# Changing a minibinder for a bacterial protein, residue by residue

The target was an unannotated bacterial protein, possibly one domain of a larger chain: MSSDYNIIKLHEGKVVDDEAISLMQLSRICHLPPAFVVELVDEGILEPDGESASNWRFSFSVVERVKTVARFQHDLDVNLAGAALALELLDRIETLRAQLKQQ

The starting design was a 90-residue minibinder: MRLTREEAAEELEDVKWLINIAIYHEGPGEPSPELRERIERAIRAVEGSEELAPFREAARGLRRYLRVRGREEYEEAYREFARALERALA

A model of the two together, with the target as the first chain:
Amino acid sequence: MSSDYNIIKLHEGKVVDDEAISLMQLSRICHLPPAFVVELVDEGILEPDGESASNWRFSFSVVERVKTVARFQHDLDVNLAGAALALELLDRIETLRAQLKQQ
Amino acid sequence: MRLTREEAAEELEDVKWLINIAIYHEGPGEPSPELRERIERAIRAVEGSEELAPFREAARGLRRYLRVRGREEYEEAYREFARALERALA
């Protein structure tokens, strides 16, 4: 049974379970090696639920974040620490832009 | 649940990666309860199906992985499983 099938099976109430995906699913969706995703977790860029890689659960929303990190490394030739900083700065820029629109 | 050959290949590849990652993070050793259960399901699926006979050597490797004790023995059993899977997929 394909792991993609589990994304369609929704539970009541809590959004996280409705969008939860596994390490191997995330790797396949992003077309990146599982080892790369593990490095993102080890660096703190991703924070899945679960105690070990075999039961990690990621929000589906992290797919775009994973792709962004991979692009930073490719386009900017930065290590993961640099990619993490860039993500933090982008998050902060988004927050500031949202605050400016309230003006 | 009866797996197709393609589904079994995918599940065994997933199991291979999860064991590798566990060794990387925790060192060679007894798998977590969740990983052990997943390994056991994969073994039963392969052994219960004539269509999955090409994967039986890999399943035997996983059984040895579940039985061994000692860091070096866990790592050796993993490599044996991985090589058997590679042969079955070739």
């Amino acid at each position: 049974m394909s792991s993609d099938y589990n994304i369609i099976k929704l539970h009541e109430g809590k959004v996280v379970d409705d969008e939860a995906i596994s390490l191997m699913q995330l790797s396949r969706i992003c077309h990146l090696p599982p080892a790369f995703v593990v490095e993102l977790v080890d660096e703190g860029i991703l924070e899945p639920d679960g105690e070990s890689a075999s039961n990690w659960r990621f929000s589906f929303s992290v797919v775009e974040r994973v792709k962004t990190v991979a692009r930073f490394q490719h386009d900017l030739d930065v290590n993961l620490a640099g990619a993490a900083l860039a993500l933090e700065l982008l998050d902060r820029i988004e927050t500031l832009r949202a605050q400016l629109k309230q003006q | 649940m009866r797996l197709t050959r393609e589904e079994a290949a995918e599940e065994l590849e997933d199991v291979k990666w999860l064991i590798n990652i566990a060794i990387y993070h925790e060192g060679p050793g007894e798998p977590s309860p969740e990983l052990r259960e997943r390994i056991e399901r994969a073994i039963r699926a392969v052994e219960g199906s004539e269509e999955l006979a090409p994967f039986r050597e890999a399943a035997r490797g996983l059984r040895r992985y579940l039985r061994v004790r000692g860091r070096e023995e866990y790592e050796e059993a993993y490599r044996e499983f991985a090589r058997a899977l590679e042969r079955a997929l070739a």

The site on the target comprised L23, M24, R28, P34, A35, V38 and D42 in helices, and S52 through W56 in a loop. All structures and binding outcomes here were model predictions, not measurements. Each mutant was compared with its parent, the best design up to that point. The first parent was the starting design, which the model could not dock with confidence.

## W17→F

Computed against the parent, W17→F was negative for binding. It put a smaller aromatic ring in the binder's first helix, but neither design docked reliably, so contacts offered no explanation.

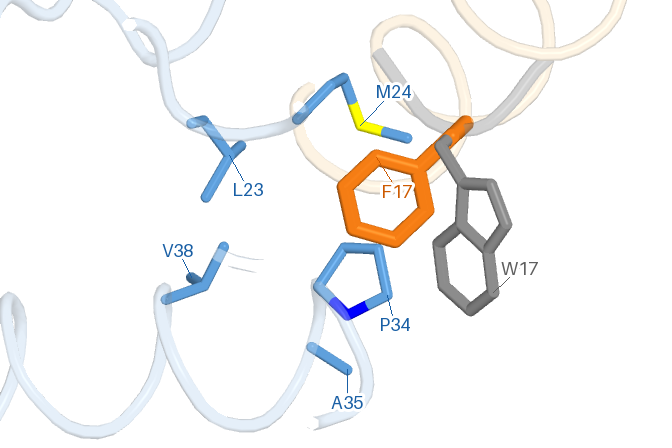
W17→F with target L23, M24, P34, A35 and V38, showing the old side chain in gray, the new in orange and target residues in blue. Each close-up shows one of several predicted models, with close polar atoms joined by dashes; some don't hold up in repeat predictions, and the text doesn't count them.

## L3→M + L18→D

L3→M + L18→D was predicted to be detrimental to binding. The first change lay in a loop, and the second placed a charge at a hydrophobic position in helix 1. Docking remained uncertain, and their effects could not be separated.

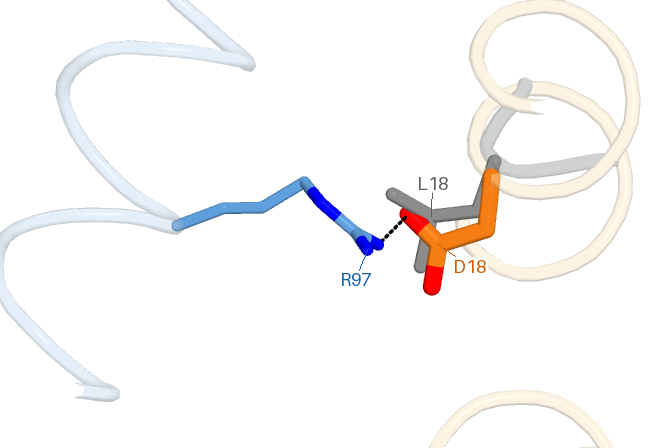
L18→D with target R97, the old binder laid onto the new pose.

## W17→V + E34→D

When modeled, W17→V + E34→D appeared to impair binding. It shortened side chains in helices 1 and 2, using residues less suited to helices, but no dependable pose emerged to test that explanation.

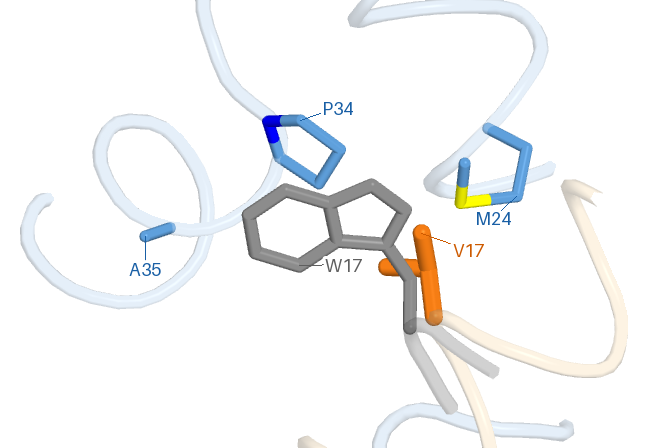
W17→V with target M24, P34 and A35.

## I19→V

The computed outcome of I19→V was strongly positive for binding. The complex now had a credible pose, although V19, in helix 1, made no consistent contact with the target. Removing a methyl group may have adjusted the binder's own packing. This mutant became the parent.

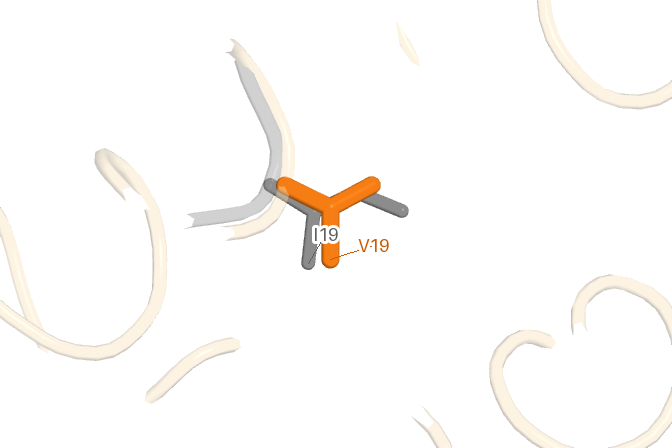
I19→V, with no target residue close enough to be drawn.

## W17→F with V19 present

Applied to this parent, W17→F was predicted to be beneficial. Tryptophan had rested on target M24 and P34, whereas phenylalanine lay against L23, P34, A35 and V38. The smaller, wholly nonpolar ring seemed to fit this hydrophobic patch better, even though binder I21 lost touch with target V38 and A53. The change was carried forward, having failed before V19 was present.

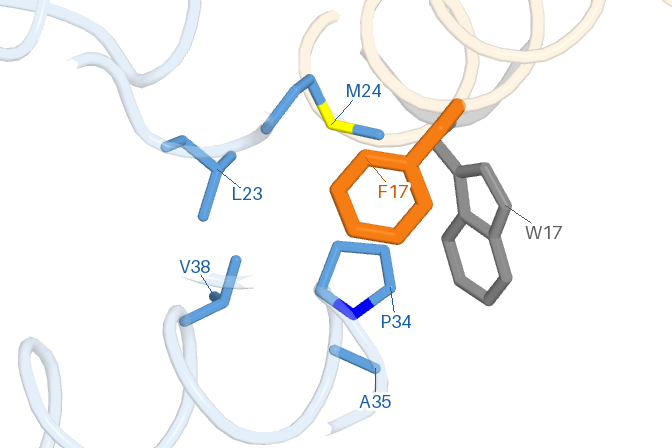
W17→F with target L23, M24, P34, A35 and V38.

## L18→H + E34→K

In the model, L18→H + E34→K severely impaired binding. Binder L18 had lain against target A53 and S54, and E34 had hydrogen-bonded to target N55. With a polar ring at one position and a reversed charge at the other, the pose became unreliable, and either could have been responsible.

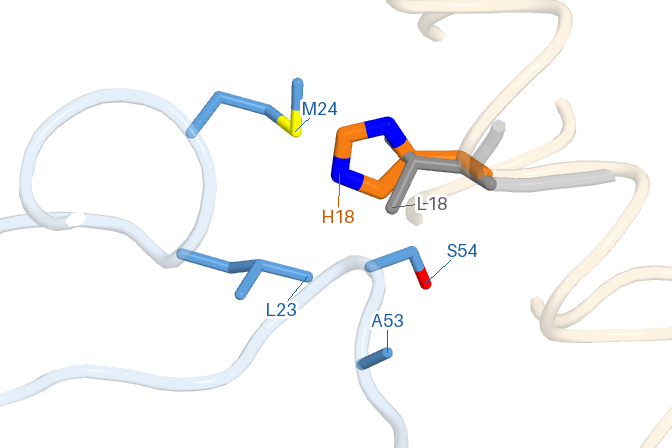
L18→H with target L23, M24, A53 and S54, the mutant laid onto the parent's pose.

## F17→W + H25→R

Computed against the parent, F17→W + H25→R was strongly negative. Tryptophan touched target M24, P34 and A35 but missed L23 and V38. In helix 1, R25 kept histidine's contact with target V38 and replaced its hydrogen bond to D42 with a salt bridge. That charge pair did not rescue the mutant, though arginine's own effect was not isolated.

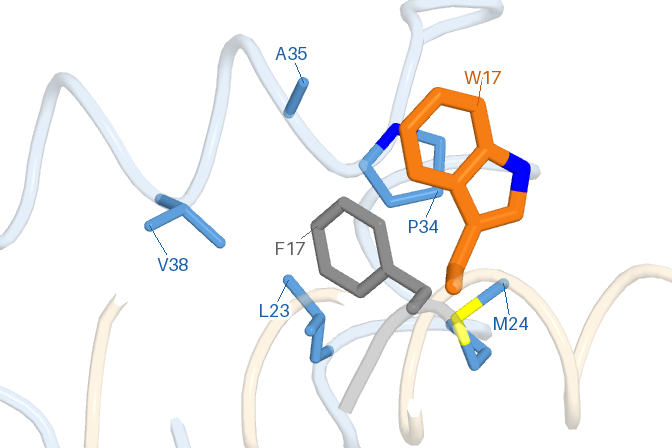
F17→W with target L23, M24, P34, A35 and V38.

## E10→R + D14→E

E10→R + D14→E was predicted to be very detrimental. Both binder acids, a turn apart in helix 1, had formed salt bridges with target R28. E14 kept its bridge and its contact with target M24, but R10 disengaged, plausibly repelled by the like charge. Binder F17 also gained contact with M24, while L35 left target S54.

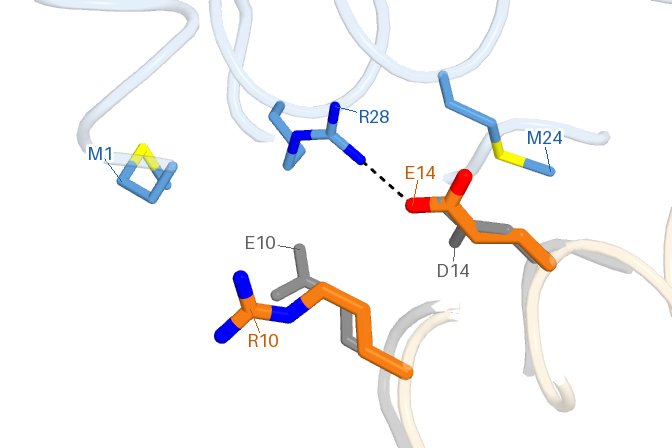
E10→R + D14→E with target M1, M24 and R28.

## E10→F + L35→V

Modeling E10→F + L35→V suggested much weaker binding, with no trustworthy pose. Phenylalanine could not replace the salt bridge to target R28, and valine shortened the helix 2 side chain that had reached target S54. Either loss might have mattered.

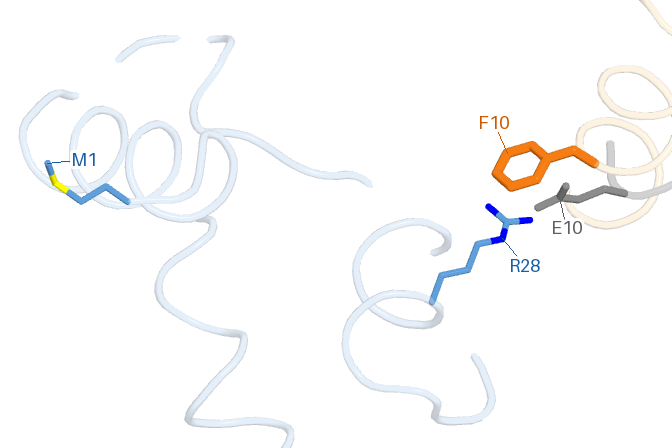
E10→F with target M1 and R28.

## F17→Y

The computed outcome of F17→Y was negative. Tyrosine sat on target M24 and P34, as tryptophan had, giving up L23, A35 and V38, while binder I21 regained target A53. The added hydroxyl probably suited the nonpolar patch poorly.

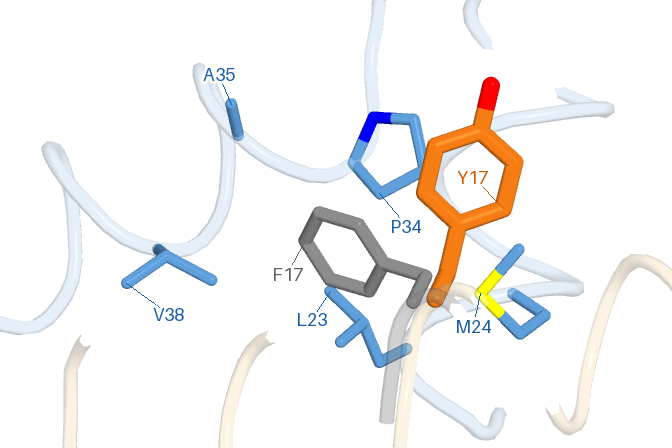
F17→Y with target L23, M24, P34, A35 and V38.

## D14→V

Applied alone, D14→V was predicted to harm binding greatly. Aspartate had touched target M24 and paired with R28, and with valine the model no longer placed the binder confidently. The lost charge was a likely cause.

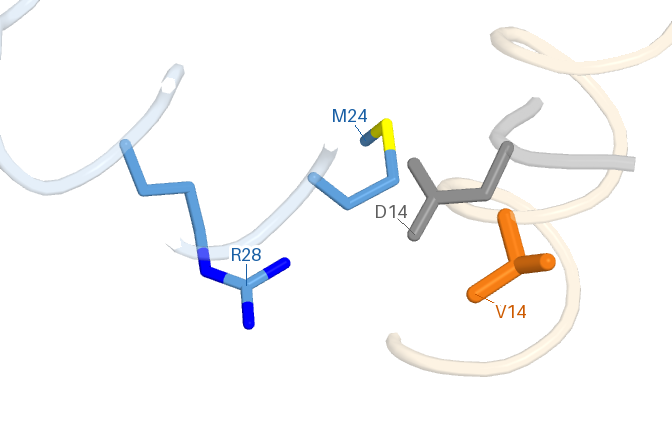
D14→V with target M24 and R28.

## H25→N + E26→L

H25→N + E26→L appeared to impair modeled binding badly, leaving the pose uncertain. Binder H25 had contacted target V38 and D42, while E26 lay against S52 and hydrogen-bonded to the backbone of A53. Asparagine offered less packing surface and leucine no side-chain hydrogen bond, but neither was tested alone.

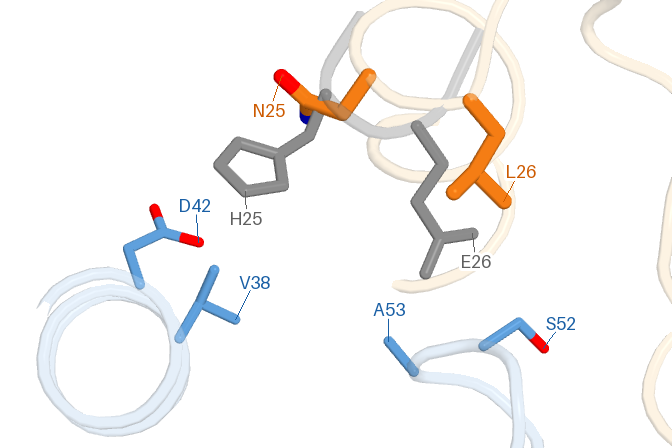
H25→N + E26→L with target V38, D42, S52 and A53, the mutant laid onto the parent's pose.

## D14→I

Computed against the parent, D14→I was strongly negative, again without reliable docking. A larger hydrophobe than valine might have covered target M24, but it could no more pair with R28. Both are also β-branched, so shape may have contributed alongside charge.

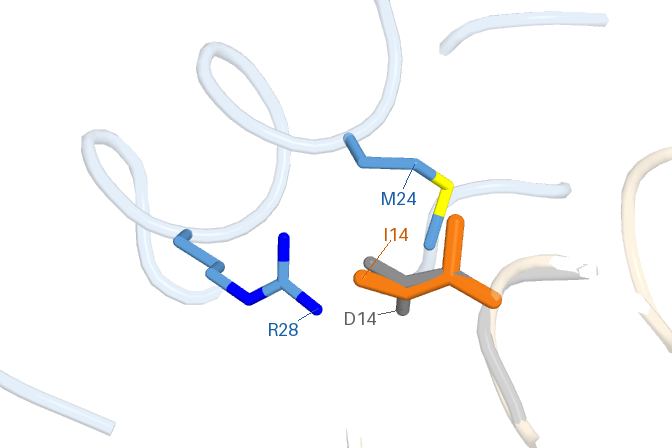
D14→I with target M24 and R28, the mutant laid onto the parent's pose.

## E10→P

E10→P was predicted to be highly detrimental. The packing and salt bridge with target R28 disappeared, and proline made no lasting contact in their place. Because proline also disrupts helices, the loss could not be assigned to charge alone.

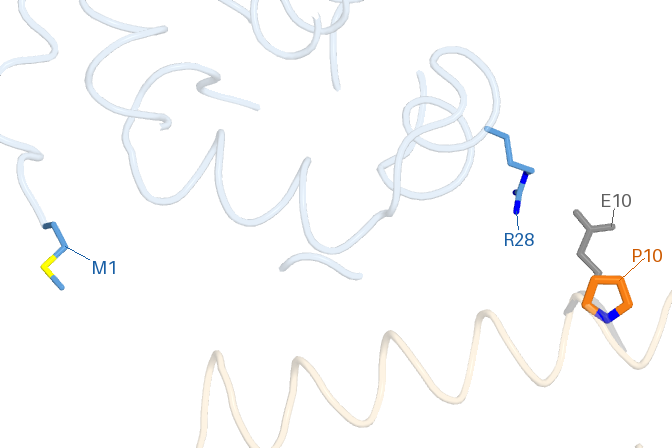
E10→P with target M1 and R28.

## L35→F + A42→L

When modeled, L35→F + A42→L appeared to enhance binding. Both changes enlarged helix 2 side chains. F35 rested on target S54 as leucine had, and position 42 stayed clear of the target. Binder S32 lost a hydrogen bond to S54, and E34 stopped packing against target N55. The contacts did not explain the gain, though better packing within the binder was possible. Both changes entered the parent.

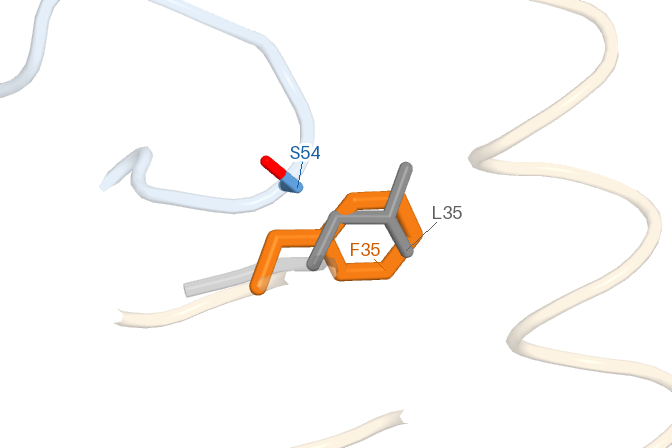
L35→F with target S54.

## L18→A

The computed outcome of L18→A was strongly negative, and confidence in the pose was lost. Alanine was probably too short to fill leucine's place against target A53 and S54.

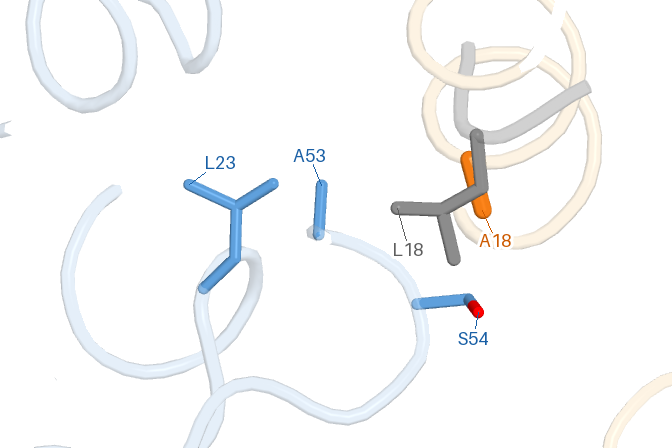
L18→A with target L23, A53 and S54.

## R2→P + P54→E

Applied to this binder, R2→P + P54→E was predicted to be roughly neutral. These binder positions, in the N-terminal loop and helix 3, had no persistent target contact before or after. The parent was retained.

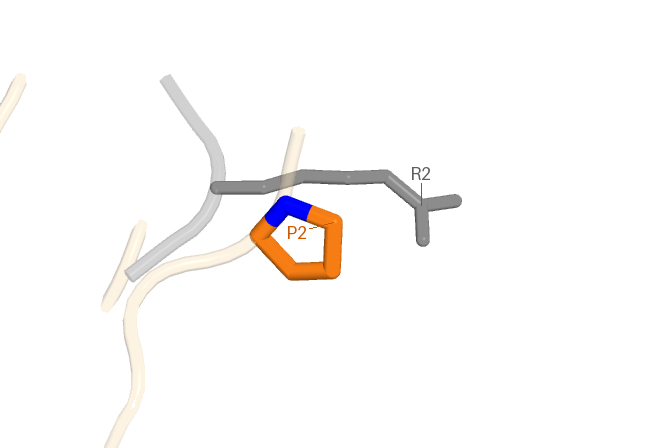
R2→P, with no target residue close enough to be drawn.

## E10→I + H25→F

In the model, E10→I + H25→F greatly weakened binding and left no convincing pose. Isoleucine could not form a salt bridge with target R28, and phenylalanine kept a ring but lacked histidine's means of hydrogen-bonding to target D42. Their shares in the loss were unknown.

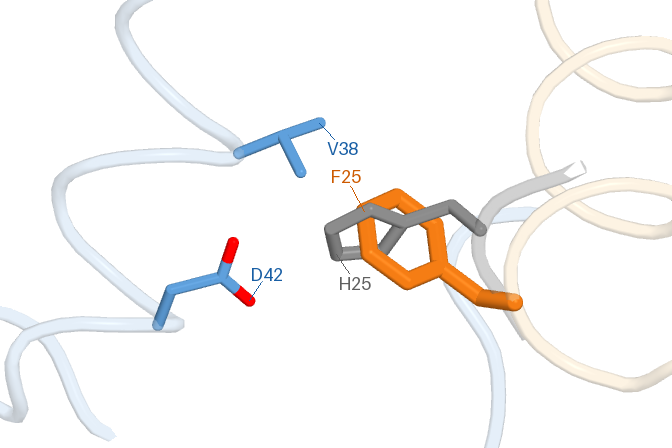
H25→F with target V38 and D42, the mutant laid onto the parent's pose.

## F17→Y + F35→R

Computed against the parent, F17→Y + F35→R was strongly negative, and docking became unreliable. Tyrosine again brought a hydroxyl to the target's hydrophobic patch, while arginine replaced the ring on target S54 with a flexible, charged chain. Tyrosine alone had cost less in an earlier parent, hinting that arginine added to the damage.

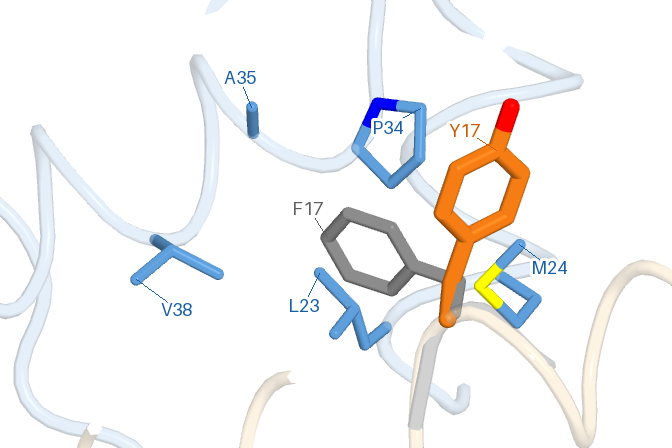
F17→Y with target L23, M24, P34, A35 and V38, the mutant laid onto the parent's pose.

## The final design

The best design carried W17→F + I19→V + L35→F + A42→L: MRLTREEAAEELEDVKFLVNIAIYHEGPGEPSPEFRERIERLIRAVEGSEELAPFREAARGLRRYLRVRGREEYEEAYREFARALERALA

Its predicted binding was far better than that of the start, and its interface was modeled with confidence.

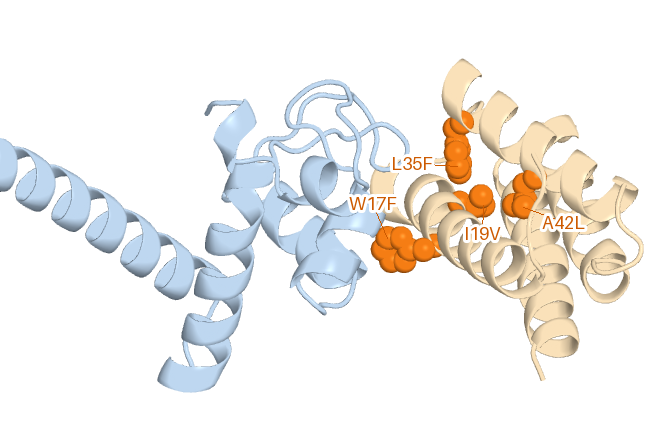
The final complex, with the target in pale blue, the binder in pale orange and side chains that differ from the start as orange spheres.

## What this target wants from a binder

The predictions favored an interface carried mainly by the binder's first helix. Acids at positions 10 and 14 paired with target R28. Phenylalanine at 17 covered target L23, P34, A35 and V38, and leucine at 18 lay against A53 and S54. Binder H25 linked target V38 and D42, and E26 reached the backbone of A53, although these two were only changed alongside other residues. Beyond that helix, binder S32 hydrogen-bonded to target N55 and F35 rested on S54.

Away from the contact surface, the predictions strongly favored valine at 19, while leucine at 42 was supported only together with F35. They argued against removing either acid facing R28, shrinking L18, or using tyrosine or tryptophan at 17 once V19 was present. Mutants that traded a hydrogen-bonding or charged contact for a hydrophobic side chain consistently fared worse in the model.